# Reading a Helical Surface: An Antibody Fv Against an ANTAR Domain

The surface that the binder covers is mostly helical. Acidic side chains are scattered across it, a pair of lysines lies on one side, and a small greasy patch of alanine and isoleucine sits among the charges. At one edge a helix gives way to a loop, where backbone groups are exposed. A binder here has to answer charge with charge, fill the greasy patch and follow the loop edge.

The target is an ANTAR domain-containing protein from unclassified *Mesorhizobium*; ANTAR domains are best known as RNA-binding modules in bacterial regulators. Every structure and every outcome below is computed, not measured at the bench, so whether any of these designs really binds is unknown.

Target sequence: MHHPHVESPDIAKNVDKLLAEHCTGLLSMKDAIAILRERTGTDRSDADLAGLITKKAAHLGIAIVSDMH

Starting binder, an antibody Fv: VH: QVQLVQSGAEVKKPGESVKVSCKASGYTFTSKLMHWVRQAPGQGLEWMGWILPSSGLTQYNEKFKGRVTITADKSTSTAYMELSSLRSEDTAVYYCARLGRRSGYWGQGTTVTVSS VL: DIQMTQSPSSLSASVGDRVTITCKASQNVGNYLAWYQQKPGKAPKLLISSASTLQSGVPSRFSGSGSGTDFTLTISSLQPEDFATYFCQQNDYTPLTFGQGTKVEIK

Predicted starting complex, target first:
């Protein structure tokens, strides 16, 4: 069972920026994760990043194309 | 061990198009952004856009939107930048680059000269 | 767009001198700042990432400092091979933007 992580302000800020840049659609989860890793250099798992992106996208009302297994 | 190898120099006339290639090796081409940057003679560097080869997703500098098209061929690990409606001020060295948080790998550059 | 302004545009210095180049961002970029070295006819080479992180294989005489809007590249003891143009680059927001460059000449 995974415990919730206190999200890093740097990663959280970059998710917000990424979602704002792509708020008109067409951003997939795989693409979002790839861009986020390049920008931040994060070592967090794909699952952790997907969870954070999903949470923030829902809060902002921004669609993400589901393309992960 | 990352290598980015670009196509050779081009001489063009105003109104023509140019397509520069960038063949990548030494990393997983499909999962990393590929950027394009140009440098006019004696000038600074100017970002043109990026592509994520896995999906073809792009972002362009608005300065070039409508004239620049960035593509990728996953089967050859090659990115392309095409600039249309060339003008003399498009004379520059064009670079492909890996520009991540901790990375900065550049191709050797492709000189494009636009003259009548 | 975030404008990056370098000072000075050029300088001449002797081998062994301490050289300081500054870079000012038009808005806060945190530590999302890189320094590049470019020699004539060559592609840029990354020296410093994240404002202060020295890249592997780069001599320790190079250092970077600053955050937010004001950044500094320092060469503690200039060497003959340090003749080049130096650029700062922000990667906090697109479009990615570069300083206009600082040409360092060795006397």
């Amino acid at each position: 069972m995974h415990h919730p992580h206190v999200e890093s302000p740097d990663i959280a800020k970059n998710v917000d920026k990424l979602l704002a840049e792509h708020c008109t659609g067409l951003l997939s989860m795989k693409d979002a994760i790839a861009i986020l890793r390049e920008r931040t250099g994060t070592d967090r798992s794909d699952a952790d990043l997907a969870g954070l992106i999903t949470k923030k996208a829902a809060h902002l009302g921004i669609a993400i194309v589901s393309d992960m297994h | 061990q990352v290598q980015l190898v670009q196509s050779g120099a081009e001489v063009k006339k105003p109104g023509e198009s140019v397509k520069v290639s960038c063949k990548a090796s030494g990393y997983t081409f499909t999962s990393k952004l590929m950027h394009w940057v140009r440098q006019a003679p004696g000038q600074g560097l100017e970002w043109m856009g990026w592509i994520l080869p896995s999906s073809g997703l792009t972002q362009y500098n608005e300065k070039f939107k409508g004239r620049v098209t960035i593509t990728a061929d996953k089967s050859t690990s090659t990115a392309y930048m095409e600039l249309s409606s060339l003008r003399s001020e498009d004379t520059a060295v064009y670079y492909c680059a890996r520009l991540g948080r901790r990375s900065g790998y550049w191709g050797q550059g492709t000189t494009v000269t636009v003259s009548s | 767009d975030i404008q990056m302004t370098q000072s000075p545009s050029s300088l001449s210095a002797s081998v062994g001198d301490r050289v300081t180049i500054t870079c000012k961002a038009s808005q806060n970029v945190g530590n999302y700042l890189a320094w590049y070295q470019q020699k004539p006819g060559k592609a840029p080479k990354l020296l410093i990432s994240s404002a202060s992180t020295l890249q592997s294989g780069v001599p320790s005489r190079f250092s970077g400092s600053g955050s937010g809007t004001d950044f500094t590249l320092t060469i503690s003891s200039l060497q003959p091979e340090d003749f080049a143009t130096y650029f700062c680059q922000q990667n906090d927001y697109t479009p990615l933007t570069f300083g206009q460059g600082t040409k360092v000449e060795i006397k």

Binder residues carry the prefix H: (heavy chain) or L: (light chain) and are numbered sequentially along each chain; target residues are called "target". In the starting model, H:Trp50 and H:Leu52 cover the greasy patch around target Ala34 and Ile35, H:Arg98 pairs with target Glu38, and L:Asp92 pairs with target Lys13 and Lys17. Each design below is compared with the running best, which at first is this starting binder.

## The tip of light-chain loop 3

The first design combines two mutations, H: glycine 100 to serine, in heavy-chain loop 3, and L: threonine 94 to arginine. The pair is predicted to be advantageous and becomes the running best. H:Gly100 only brushes target Glu38, whereas H:Ser100 rests against it. L:Thr94 makes slight contact with target Glu21 and Arg39; L:Arg94 lies against both, although its charge repels that of Arg39. The added side-chain contact may help, but the two mutations are not separated.

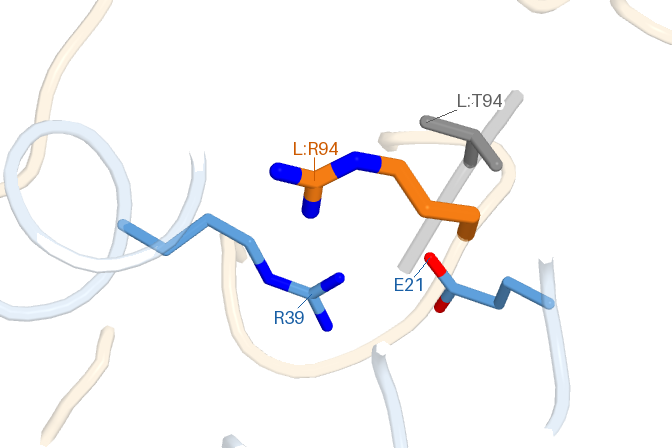
Close-up of the mutation L: threonine 94 to arginine, with the old side chain in gray, the new one in orange and target residues Glu21 and Arg39 in blue. In every panel, a dashed line is a polar contact in that particular model; only those that persist from model to model count as bonds in the text.

The next design carries L: tyrosine 93 to aspartate. Predicted affinity rises again, and the mutation is kept. L:Tyr93 lies against target Lys17; L:Asp93 gives up that contact and sits near target Glu21, a like charge that should not help. Elsewhere, H:Gln59 gains a hydrogen bond to Glu21, while L:Arg94 moves out of contact with target Arg39. Relief of that arginine–arginine repulsion is one possible reason for the gain, though the contacts leave the matter open.

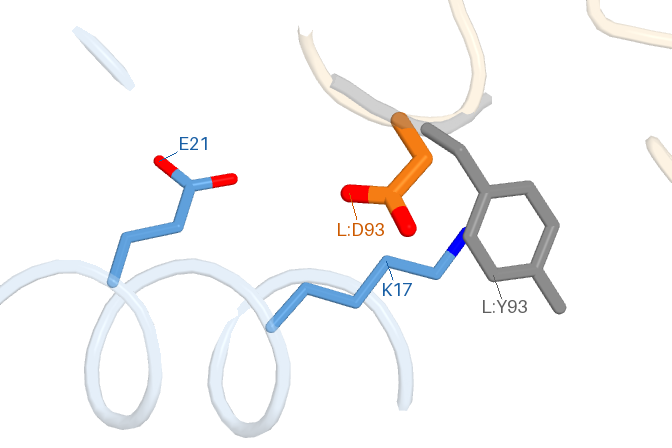
Close-up of the mutation L: tyrosine 93 to aspartate, with target residues Lys17 and Glu21.

Now L: asparagine 91 to lysine. This mutation is expected to enhance affinity, and it too is carried forward. Neither the old side chain nor the new one has a steady contact with the target, so the contacts do not explain the gain.

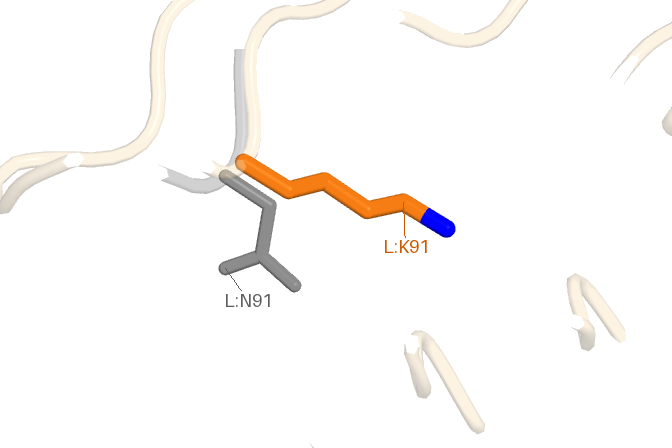
Close-up of the mutation L: asparagine 91 to lysine, with no target residue close enough to be drawn.

## Heavy-chain loop 1, beside Glu38

H: leucine 33 to phenylalanine is predicted to be severely damaging, and the running best stays. H:Leu33 packs against target Glu38 and also bonds to it through its own backbone. H:Phe33 reaches further, touching target Ala34 and Ile35 as well, but the backbone hydrogen bond is gone, and so is the contact of neighboring H:Lys32 with Glu38. The bulkier ring probably does not fit without disturbing this loop.

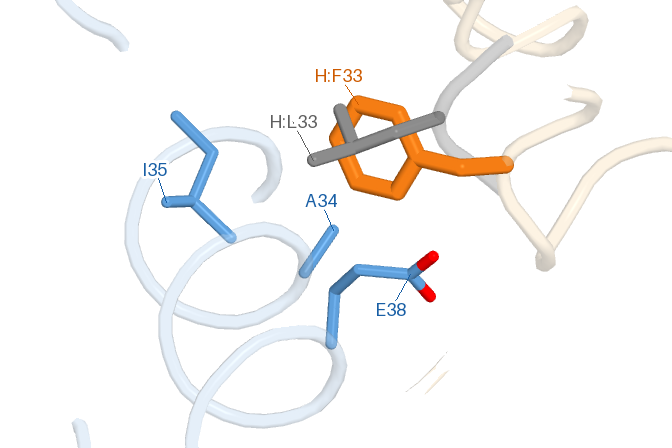
Close-up of the mutation H: leucine 33 to phenylalanine, with target residues Ala34, Ile35 and Glu38.

One position earlier, the mutation is H: lysine 32 to asparagine. Predicted affinity falls steeply, so it is dropped. H:Lys32 lies along target Glu38, while the shorter H:Asn32 hardly reaches it. H:Gln59 also loses its hydrogen bond to target Glu21. Losing a long, positively charged side chain beside an acidic residue is a likely cause.

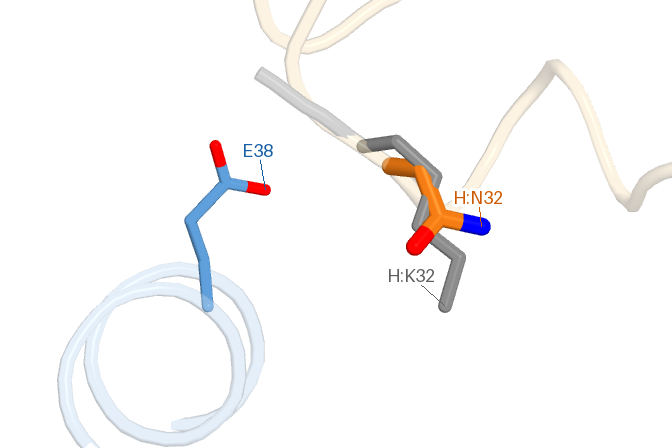
Close-up of the mutation H: lysine 32 to asparagine, with target residue Glu38.

## Heavy-chain loop 2, over the greasy patch

H: leucine 57 to arginine is predicted to be tolerated, with affinity essentially level, and the running best is retained. H:Leu57 simply packs against target His22. H:Arg57 does much more: it packs on His22 and Leu27, hydrogen-bonds to His22 and to the backbone of Leu26, and forms a salt bridge with Asp31. These polar contacts may be offset by the cost of stripping water from a charged side chain.

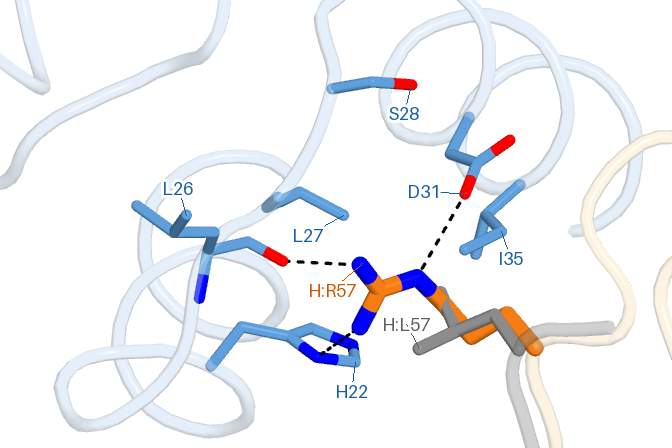
Close-up of the mutation H: leucine 57 to arginine, with target residues His22, Leu26, Leu27, Ser28, Asp31 and Ile35.

With H: leucine 52 to isoleucine, a large loss of affinity is predicted, and the mutation is not kept. H:Leu52 packs on target Asp31 and Ala34; H:Ile52 keeps both and adds Ile35. The losses lie elsewhere: H:Lys32 comes away from target Glu38, and H:Leu33 loses its backbone hydrogen bond there. Since the two side chains match in size and greasiness, their different shape is the likeliest culprit.

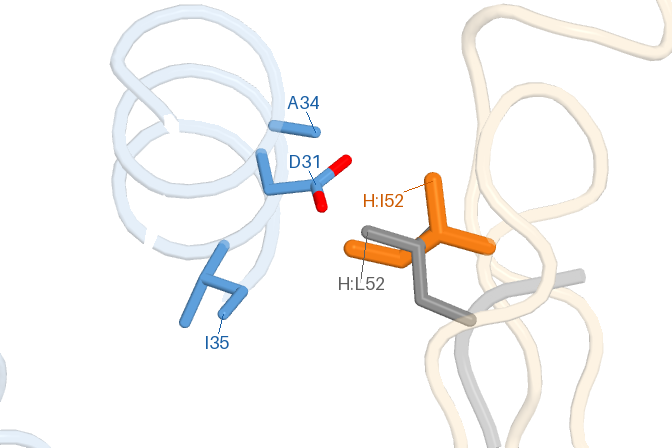
Close-up of the mutation H: leucine 52 to isoleucine, with target residues Asp31, Ala34 and Ile35.

Back at position 57, H: leucine 57 to glycine is predicted to be strongly damaging, and the running best is unchanged. Without a side chain, H:Gly57 loses the packing on target His22 and makes only slight contact with Asp31. The whole binder shifts in the model, and H:Lys32 and H:Gln59 lose their contacts with target Glu38 and Glu21. The missing bulk probably leaves this edge poorly anchored.

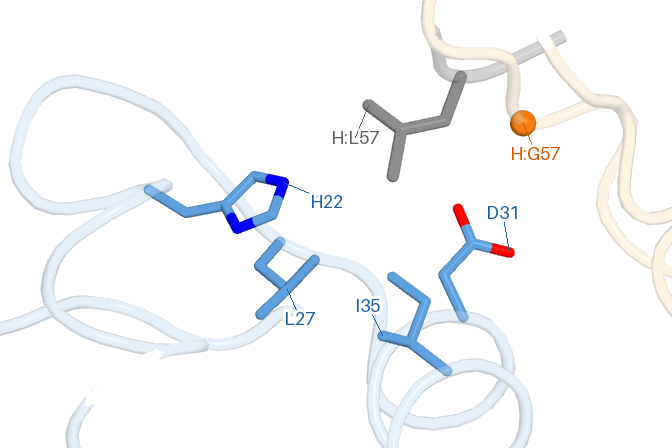
Close-up of the mutation H: leucine 57 to glycine, with target residues His22, Leu27, Asp31 and Ile35.

The following design pairs H: leucine 57 to glutamine with H: serine 100 to histidine. Together they are expected to reduce affinity, and neither is adopted. H:Gln57 trades greasy packing on target His22 for a hydrogen bond to it, and H:His100 still packs on Glu38. H:Arg101 loses a salt bridge with target Asp10, which may account for part of the fall. Blame cannot be divided between the two mutations.

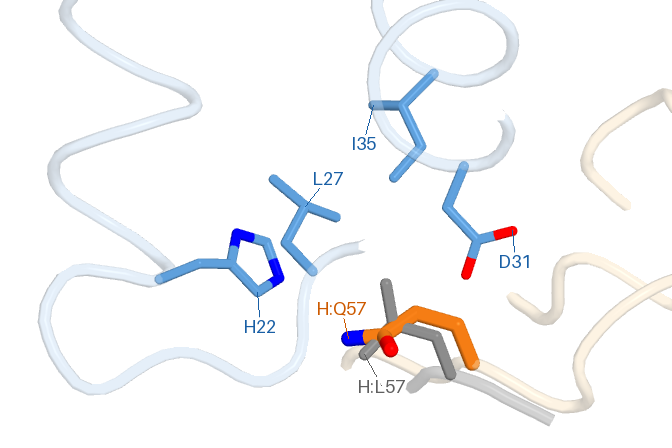
Close-up of the mutation H: leucine 57 to glutamine, with target residues His22, Leu27, Asp31 and Ile35.

H: leucine 52 to glutamine is predicted to be highly damaging and goes no further. The model no longer places the binder with confidence, so the new contacts cannot be read. A polar amide is likely a poor replacement for a greasy side chain that packs beside target Ala34.

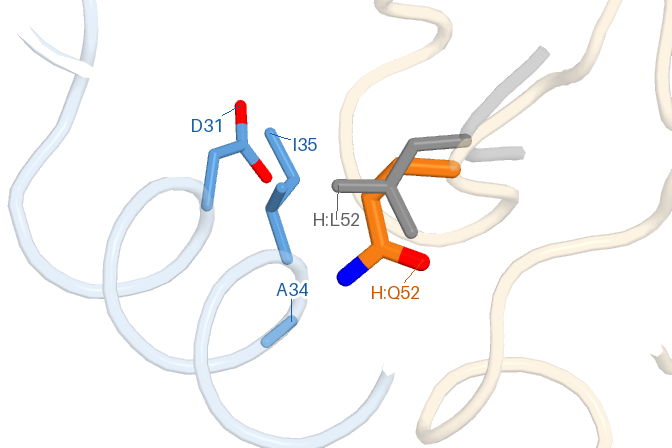
Close-up of the mutation H: leucine 52 to glutamine, with target residues Asp31, Ala34 and Ile35.

## Loops in combination

Next come H: arginine 101 to lysine and L: arginine 94 to leucine. Predicted affinity holds steady, and the running best remains. H:Arg101 forms a salt bridge with target Asp10, pairs backbone to backbone with Glu38, and packs on Thr40 and Gly41. H:Lys101 keeps the backbone pairing and the Thr40 contact, but not the salt bridge. L:Leu94 barely reaches target Glu21, where L:Arg94 packs. The positive charge retained at position 101 may help the pair to be tolerated.

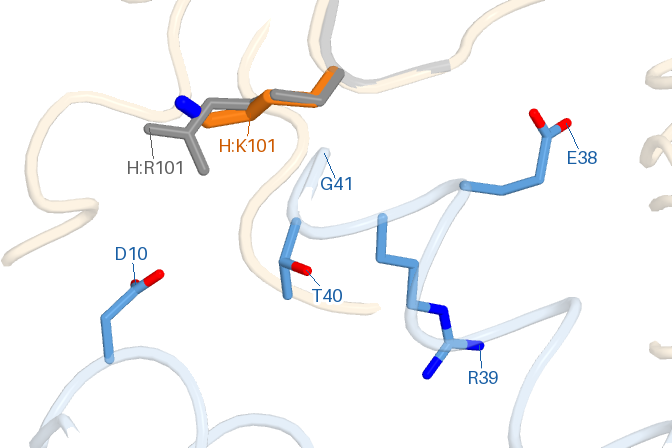
Close-up of the mutation H: arginine 101 to lysine, with target residues Asp10, Glu38, Arg39, Thr40 and Gly41.

Another pair joins H: leucine 52 to isoleucine, seen before, with L: tyrosine 32 to lysine. The combination is predicted to be severely damaging, and the running best stands. L:Tyr32 hydrogen-bonds to target Asp10 and Asn14 and packs on Asp10; L:Lys32 keeps the bond to Asn14 and makes a salt bridge with Asp10. The heavy-chain losses repeat those of isoleucine 52 alone, which probably explains the fall. The effect of lysine 32 stays hidden.

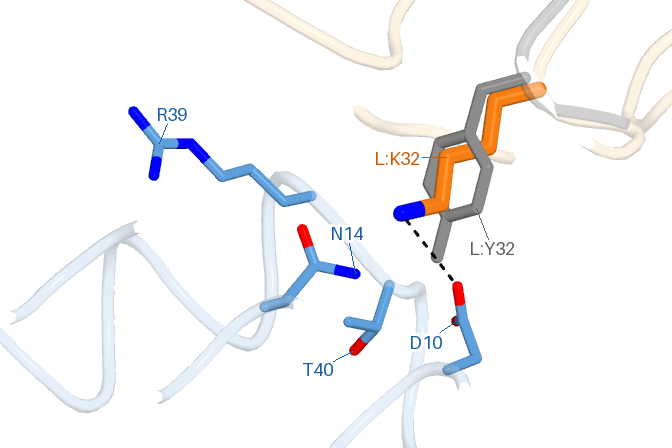
Close-up of the mutation L: tyrosine 32 to lysine, with target residues Asp10, Asn14, Arg39 and Thr40.

H: arginine 101 to asparagine is joined by L: arginine 94 to valine. A large drop in affinity is predicted, and both are set aside. H:Asn101 keeps the backbone pairing with target Glu38 and gains a hydrogen bond to the backbone of Thr40, yet loses the salt bridge with Asp10. L:Val94 hardly touches Glu21. Loss of positive charge at position 101 is a plausible cause, although valine 94 may contribute.

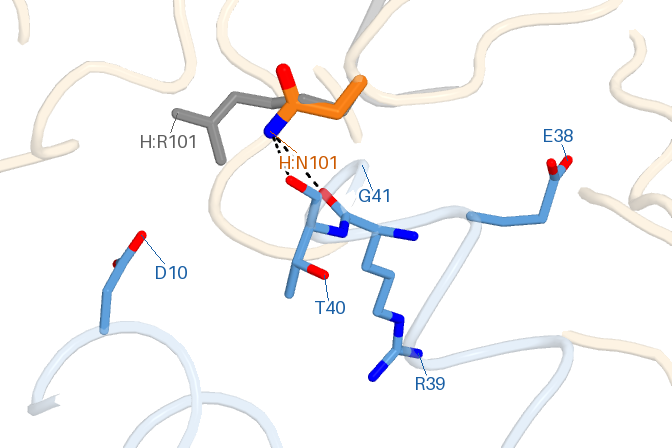
Close-up of the mutation H: arginine 101 to asparagine, with target residues Asp10, Glu38, Arg39, Thr40 and Gly41.

In the next design, H: lysine 32 to phenylalanine accompanies L: tyrosine 32 to phenylalanine. This pair is predicted to be very damaging and is rejected. The binder's placement is again uncertain, so no new contacts can be compared. H:Phe32 lacks the charge that lysine offers target Glu38, and L:Phe32 lacks the hydroxyl of tyrosine; either loss could matter.

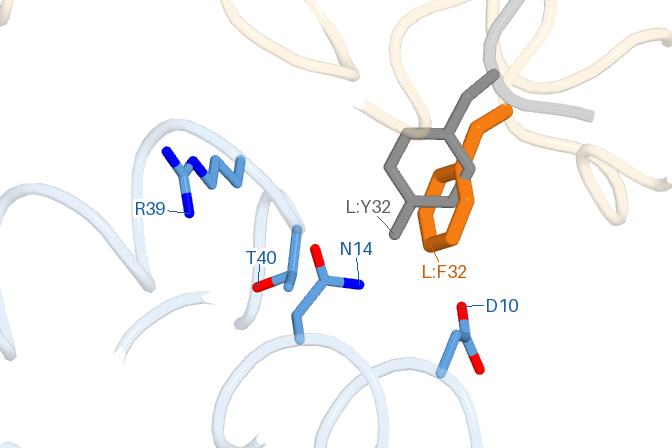
Close-up of the mutation L: tyrosine 32 to phenylalanine, with target residues Asp10, Asn14, Arg39 and Thr40.

Finally, H: serine 55 to arginine is combined with H: serine 100 to asparagine. The two are predicted to be tolerated, with no clear change, and the running best is kept. H:Ser55 hydrogen-bonds to target Asp31; H:Arg55 forms a salt bridge with it and also packs on Ser28. H:Asn100 adds a hydrogen bond to Glu38. Against this, H:Arg101 loses its salt bridge with Asp10, which may cancel the gains.

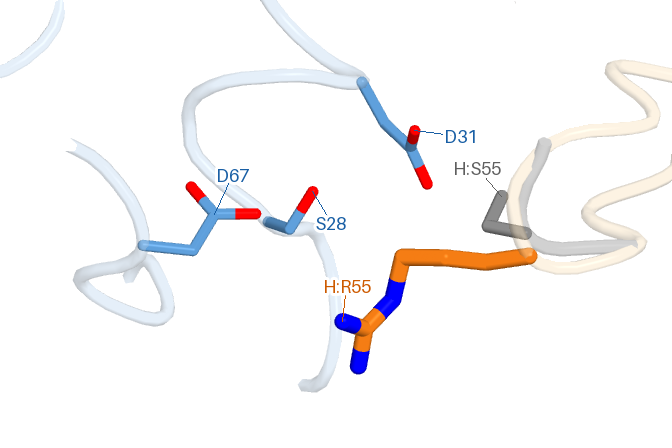
Close-up of the mutation H: serine 55 to arginine, with target residues Ser28, Asp31 and Asp67.

The overall best is therefore the design holding H:Ser100, L:Arg94, L:Asp93 and L:Lys91, with a predicted affinity far above that of the starting binder.

Final binder: VH: QVQLVQSGAEVKKPGESVKVSCKASGYTFTSKLMHWVRQAPGQGLEWMGWILPSSGLTQYNEKFKGRVTITADKSTSTAYMELSSLRSEDTAVYYCARLSRRSGYWGQGTTVTVSS VL: DIQMTQSPSSLSASVGDRVTITCKASQNVGNYLAWYQQKPGKAPKLLISSASTLQSGVPSRFSGSGSGTDFTLTISSLQPEDFATYFCQQKDDRPLTFGQGTKVEIK

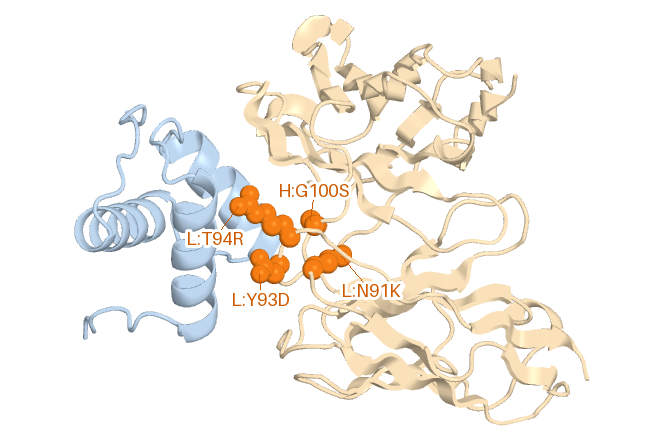
The whole final complex, with the target in pale blue, the binder in pale orange and the side chains that differ from the start as orange spheres.

## What this surface wants

The predictions favor leucine at H:52, over target Asp31 and Ala34; both isoleucine and glutamine are costly there. They favor leucine at H:33, where phenylalanine is too disruptive, and lysine at H:32, facing target Glu38. At H:57 a side chain with some reach is needed: leucine and arginine serve equally, glycine fails, and glutamine is unresolved because it was paired with histidine 100.

At H:101 a positive charge looks preferable, near target Asp10, though both tests there also changed L:94. H:55 accepts serine or, alongside asparagine 100, arginine. On the light chain, aspartate at 93 and lysine at 91 are favored without a clear contact to explain them, and arginine at 94 arrives in a helpful pair but may not be essential. Tyrosine at L:32 makes sensible polar contacts, yet no design tests it alone.

The broader lesson is to avoid judging a mutation by its new contacts alone. Here, added contacts often bring no predicted gain, and disturbing the neighbors that hold target Glu38 goes along with some of the heaviest predicted losses.